The target was a relaxase/mobilization nuclease domain-containing protein from Haloarcula, possibly just one domain of it.

Target sequence: MIVKSDFQTGSAGNLITYISEDAERTVEIRDSTGRKLSEKEIEAFVERSETADMQRQFIIAPDPDAGYTAAEIDQCTRSTLNDWKAEKPSVEYVYGVHARPESGKSHAHVAAIGKQRDLHMETDDLTNLREQTRERFRERTRLRSRERVQERSVTAEQEREVTQAQEGYDDI

Starting minibinder: MIVILYFRNFDSNELILNVDDDDDGSRRFVVPLNDDGRIDDEEWEYLKEILSEEAIEILEEVFGRR

In silico complex, binder last:
Amino acid sequence: MIVKSDFQTGSAGNLITYISEDAERTVEIRDSTGRKLSEKEIEAFVERSETADMQRQFIIAPDPDAGYTAAEIDQCTRSTLNDWKAEKPSVEYVYGVHARPESGKSHAHVAAIGKQRDLHMETDDLTNLREQTRERFRERTRLRSRERVQERSVTAEQEREVTQAQEGYDDI
Amino acid sequence: MIVILYFRNFDSNELILNVDDDDDGSRRFVVPLNDDGRIDDEEWEYLKEILSEEAIEILEEVFGRR
């Protein structure tokens, strides 16, 4: 039960609680560098949020038909948010990825804090964020194709290297 | 693609939702919450009539029955 007066300022503790309460599984909380936060680092974020001017929460859900993995969603979400905050010096965020590998409906939850001037969003700002997110996922789809080509090339190179090393031992 | 921006107003115990998806565009809702911080069945029926199935599935994970 949440007492109204204790949460009126929109503390990030309330934001992180919403993310954690809605996840039935352990969700790793990460920052803008992609590093998993410790409990102390999460507590420090919550503490900073208590003096923050504004807080916002996002859910970013790519199209399930594309079948993005949790790792792809992690990368695309972080890239999008880092572009979004690039001109917003007061913004810091944390996020967690909810993996749904069977349905392809994996998505990210984001908690951001900062000053109102940096976190203020109109309807057009939300639409622009969605379009920027879509472009990041499209880039990921193209990279997925190149990675498959590179994997085949690396595998062939590794097979040649192993064979050459084995023949070198035979010479000794 | 769906982007959902939300905020809980603890003074009014309401959820402010902004949902932007490919099918319906950008839409804003004010949704009352119960004492547990969840959305009641009557409010879910309303949202299900006006939001896409994909948006509802995501919102149910966040604010649905637990």

All structures and binding effects here were computed, not measured.

With R8E, S12R and F63I in place, the first variant was predicted to engage the target worse than its parent sequence, the starting design. These replacements reversed a charge in the binder's first strand, added one in a loop and removed a ring from its second helix. Neither design could be placed reliably on the target, so contacts could not explain the difference.

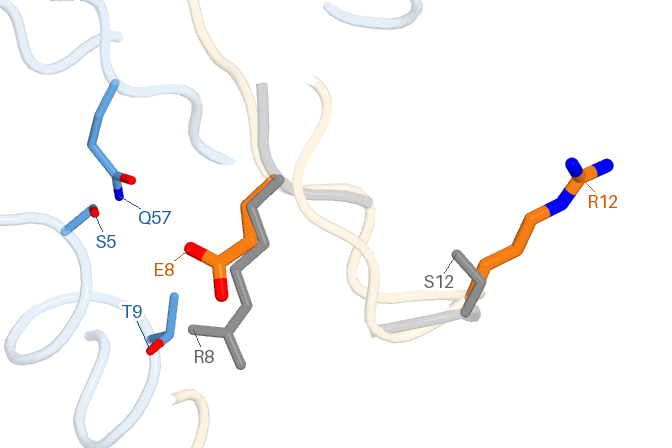
R8E and S12R overlaid near target Ser5, Thr9 and Gln57, with old side chains gray, new ones orange and target residues blue. In every panel, a dashed line is a polar contact in that particular model; the text follows the consensus of the predictions, so the two can differ.

In round two, the model indicated that Y6N and R66Y weakened the interface. A first-strand aromatic became a small amide, and the terminal arginine became an aromatic. Again there was no trustworthy pose to interpret, and the starting design stayed.

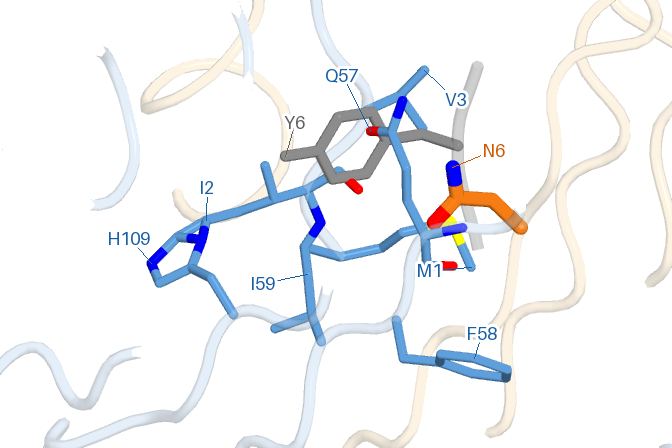
Y6N with nearby target residues, including Gln57, Phe58 and Ile59.

Carrying V3M, L5S and Y6F, the binder improved in predicted binding and became the new parent sequence. Its first strand, previously without a dependable position, now lay along a target strand. Binder Met3 rested against target Ile60, Leu129, Arg130 and Thr133. Binder Ser5 hydrogen-bonded to target Arg56 and the Gln57 backbone while touching Phe58. Binder Phe6 met target Leu15 and Gln57, pairing backbones with the latter. A flexible hydrophobe, a small hydroxyl and a nonpolar ring plausibly suited these three spots, though none could be credited alone.

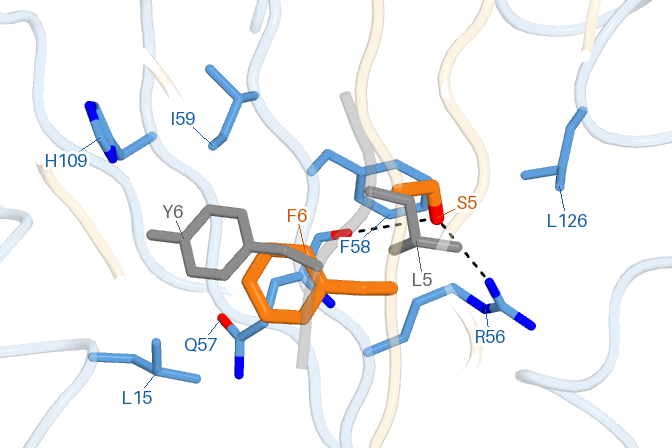
Y6F and L5S beside target Leu15, Arg56, Gln57 and Phe58.

Once I4R, N18K and E54M were added, the binder was expected to bind far less readily, and the variant was dropped. In the parent sequence, binder Ile4 had lain against target Ile59 and paired backbones with it, Asn18 had contacted target Leu126, and Glu54 had only grazed target Pro64. No reliable pose remained. Putting two positive charges against hydrophobic side chains was a likely cause.

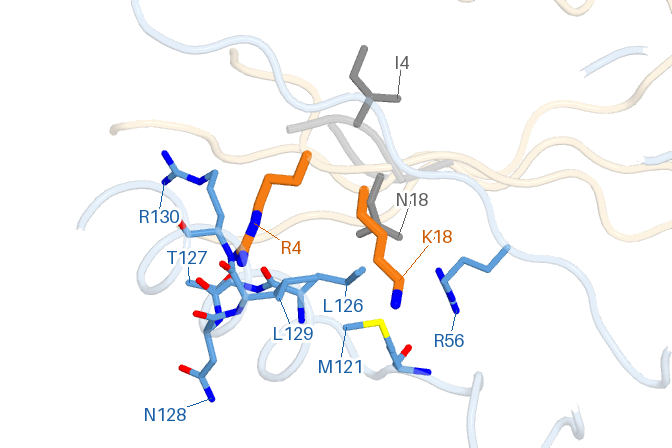
I4R and N18K overlaid on the parent pose near target Arg56, Met121 and Leu126.

With F7Y and R8I, predicted engagement was about as good as that of the parent sequence, which was kept. Binder Tyr7 sat against target Met54 and Arg56 just as the phenylalanine had, so the hydroxyl seemed tolerated. Binder Ile8 traded the arginine's faint contact with target Thr9 and Gly10 for contact with target Phe7, with no evident net benefit.

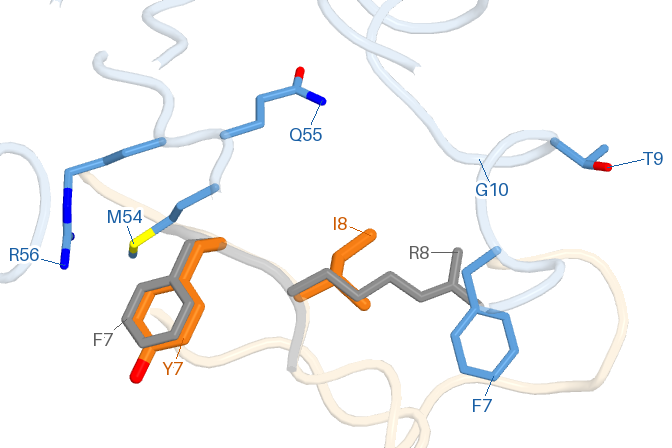
F7Y and R8I near target Phe7, Thr9, Gly10, Met54 and Arg56.

According to the model, R28L and D36F left the interface about as strong, and neither was carried forward. Binder Arg28 and Asp36 had only brushed target Thr123 and Gln8, respectively, and their hydrophobic successors found no lasting partner. Elsewhere, binder Val62 gained contact with target His109 while Glu61 lost its hydrogen bond to it. Extra hydrophobic surface apparently offered little at these fringe positions.

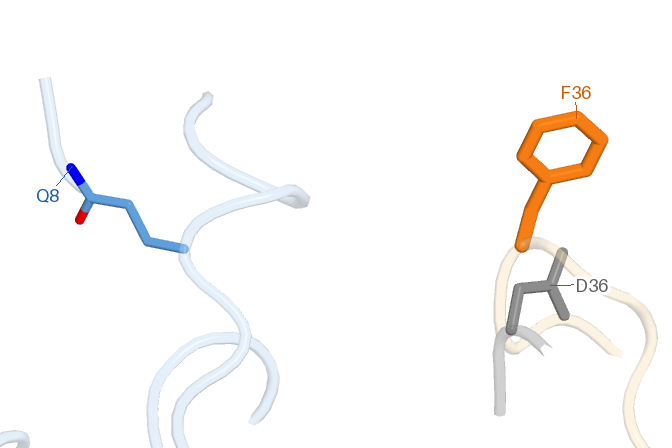
D36F and target Gln8.

Bearing D20K and I58R, the binder was severely impaired in predicted binding, so the parent sequence stood. Binder Asp20 had formed a salt bridge with target Arg130, and Ile58 had leaned on target Ile59. The variant had no credible pose. Lysine would turn an attraction into a repulsion, and arginine would bring charge into a nonpolar contact, so either could have been responsible.

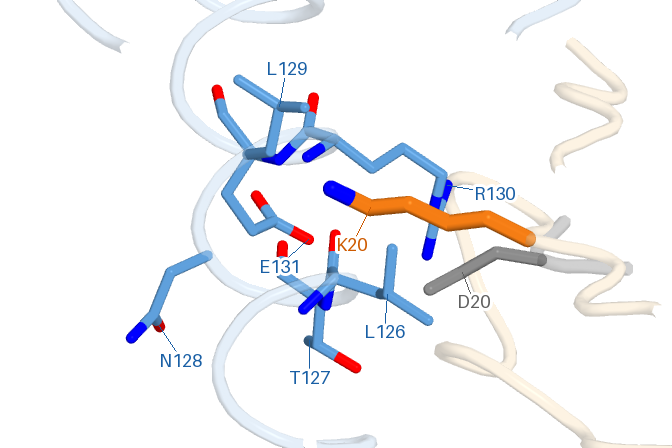
D20K overlaid on the parent pose beside target Thr127 and Arg130.

After M3V, V31I and D36K, the binder was expected to bind much as before, and the parent sequence was retained. Binder Val3 kept only target Arg130 of the methionine's four partners, while Ile31 and Lys36 made no persistent contact. Binder Met1 gained a backbone hydrogen bond to target Asp63, but Asp22 came near that same negative charge and Glu61 lost its bond to target His109. Methionine filled its site more fully, yet seemed dispensable in this combination.

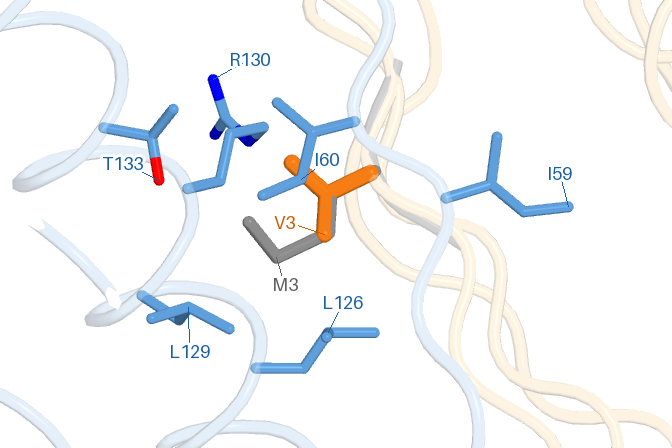
M3V among target Ile60, Leu129, Arg130 and Thr133.

With S5E and S26N, the target was engaged less well in the prediction, and both were discarded. Binder Glu5 made a salt bridge with target Arg56 and touched Phe58 and Leu126, but gave up the serine's hydrogen bond to the Gln57 backbone. Binder Asn26 newly reached target Thr123, while binder Phe7 slipped off target Met54. A new salt bridge did not guarantee a gain, perhaps because position 5 favored something small and neutral.

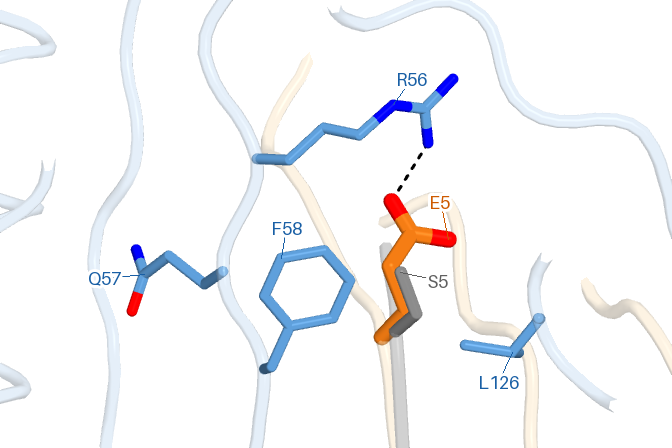
S5E with target Arg56, Gln57, Phe58 and Leu126.

Modelling suggested that D21Y, E61R and V62A weakened the interface, so the parent sequence remained. Binder Asp21 and Val62 had made only glancing contacts, but Glu61 had hydrogen-bonded to target His98, His107 and His109 and formed a salt bridge with Arg100. The variant could not be positioned with confidence. The charge reversal was the leading suspect, since arginine would face another arginine where a carboxylate had fitted.

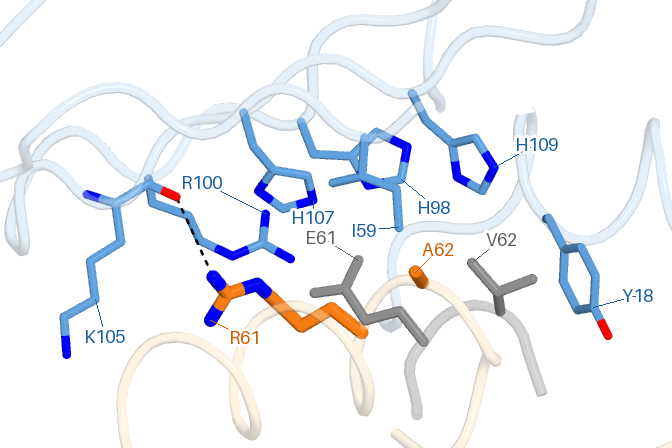
E61R and V62A near target His98, Arg100, His107 and His109.

Carrying S5H, R8L and V62Q, the binder lost predicted binding and was set aside. No dependable pose was found. Binder Arg8 and Val62 had been marginal contacts, whereas Ser5 had bonded to target Arg56 and Gln57. Histidine, like glutamate earlier, may have been too large there, although neither was tested alone.

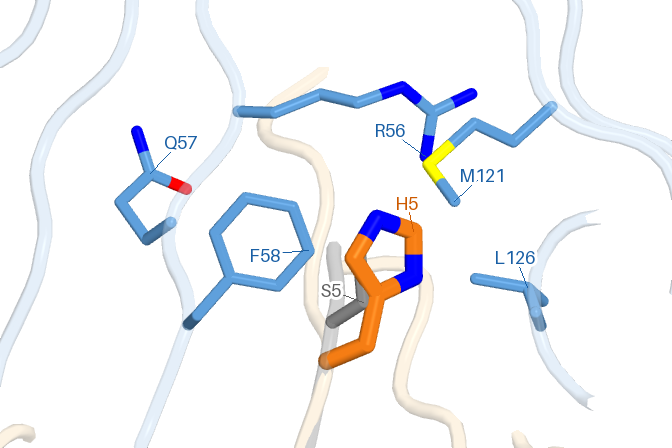
S5H beside target Arg56, Gln57 and Phe58.

Given M1K, F6Y and F63A, the binder was predicted to bind much less readily, and the parent sequence held. Binder Met1 had nestled among target Pro62, Thr133, Arg134 and Phe137, Phe6 had met target Leu15 and Gln57, and Phe63 had skimmed target Tyr18. The pose became uncertain. Lysine probably suited that first, partly hydrophobic and partly positive site poorly. The hydroxyl restored at position 6 or the ring lost from the binder's helix could also have mattered.

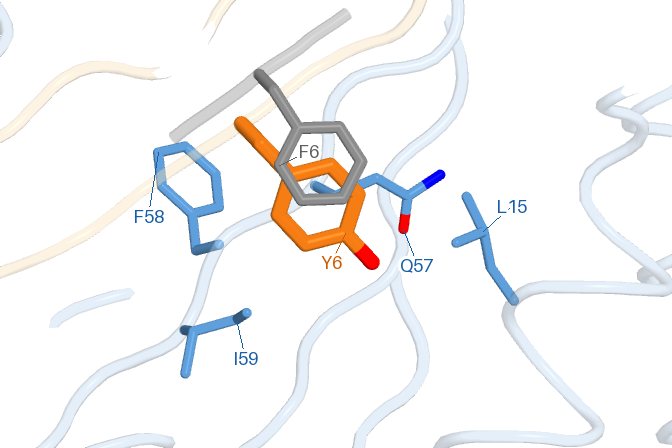
F6Y overlaid on the parent pose near target Leu15 and Gln57.

With R8L, I58V and E61L in place, computed engagement fell below that of the parent sequence, which stayed. There was no reliable pose to inspect. Binder Leu61 could not reproduce the glutamate's bonds to the target histidines and Arg100, and Val58 offered less surface to target Ile59. This hinted that position 61 needed its carboxylate, and that merely avoiding a positive charge was not enough.

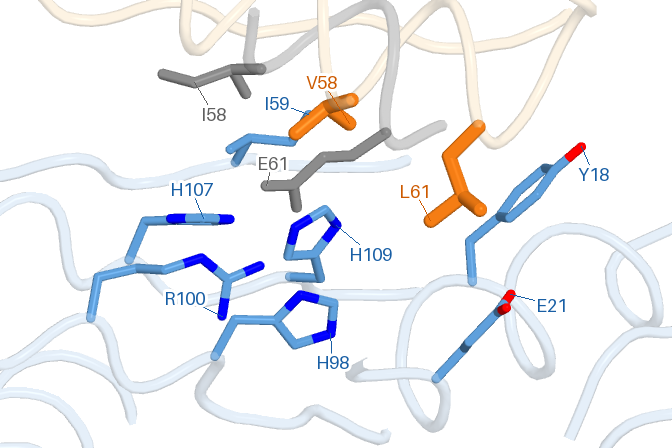
E61L and I58V overlaid on the parent pose near target Ile59, His98, Arg100, His107 and His109.

The model had M1E, I58L and E61L greatly weakening the interface, and they too were dropped. The pose was again unresolved. Besides losing the same polar network, the binder had its contact with target Ile59 reshaped and a charge placed where Met1 had met target Pro62 and Phe137. Both charges tried at position 1 thus accompanied large predicted losses, which suggested that nonpolar character mattered there.

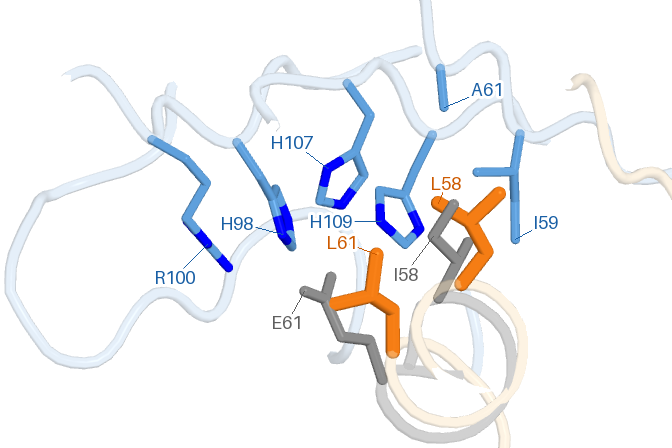
E61L and I58L overlaid on the parent pose beside target Ile59, His98, Arg100, His107 and His109.

Bearing F7Y and S26A, the binder showed better predicted binding and took over as the parent sequence. Binder Tyr7 kept the contacts with target Met54 and Arg56. Where Ser26 had had no stable partner, binder Ala26 settled against target Thr123 and Leu126, with a backbone hydrogen bond to Thr127. Binder Met1 added backbone bonds to target Asp63 and Arg130, though Asn18 drew away from target Leu126. Since F7Y had earlier appeared in a neutral pair, alanine letting its loop approach the target helix was the likelier explanation, but it was not isolated.

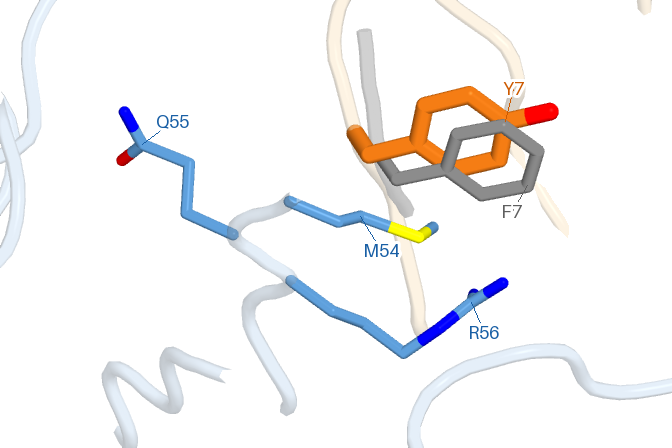
F7Y beside target Met54, Gln55 and Arg56.

With N18L and E54Y added, the binder was predicted to bind far more readily, and both were kept. Binder Asn18 had only brushed target Arg56, Met121 and Leu126, whereas leucine fitted against the two hydrophobic ones. Binder Glu54 had scarcely reached target Pro64, whereas tyrosine lay against Ala61, Pro64 and Lys105 and hydrogen-bonded to the Lys105 backbone. Binder Ile4 and Phe6 lost side-chain contact with target Ile59, as did Ser5 with target Leu126. Lysine and methionine at positions 18 and 54 had been part of an earlier large predicted loss, so the gain probably reflected these particular side chains, in unknown shares.

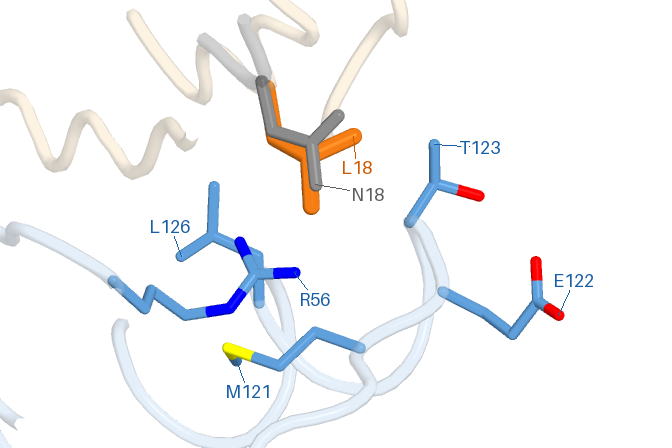
N18L near target Arg56, Met121 and Leu126.

That variant was the best overall, with a confidently modelled interface and predicted binding far better than the start. It carried V3M, L5S, Y6F, F7Y, N18L, S26A and E54Y.

Final sequence: MIMISFYRNFDSNELILLVDDDDDGARRFVVPLNDDGRIDDEEWEYLKEILSEYAIEILEEVFGRR

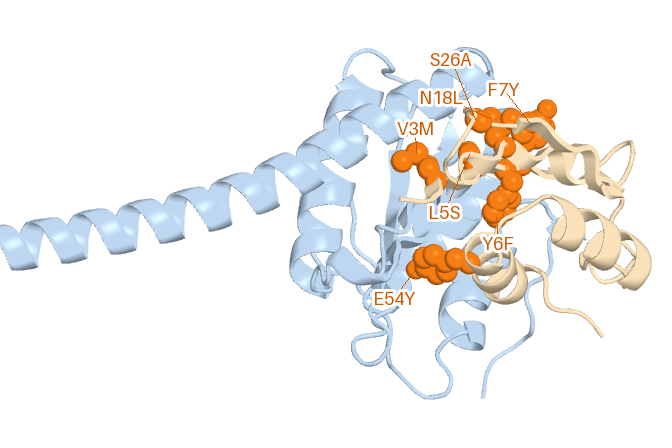
The final complex, with the target pale blue, the binder pale orange and side chains that differ from the start as orange spheres.

The predictions favored a binder whose first strand paired, through the backbones of residues 2, 4 and 6, with target Ala61, Ile59 and Gln57. Along that strand they favored methionine at 1, a hydrophobe at 3, isoleucine at 4, a small hydroxyl at 5, phenylalanine at 6 and either phenylalanine or tyrosine at 7. Binder Leu18 and Ala26 covered the patch around target Leu126, while Tyr54 met target Pro64 and Lys105, and Ile58 met target Ile59. Acids were favored at binder position 20, facing target Arg130, and at 61, facing Arg100 and the three histidines.

Although replacements were always tested in groups, the predictions argued against charges at binder positions 1, 4, 18 and 58, larger side chains at 5, and loss of either acid. Changes at fringe positions 28, 31 and 36 brought no predicted benefit.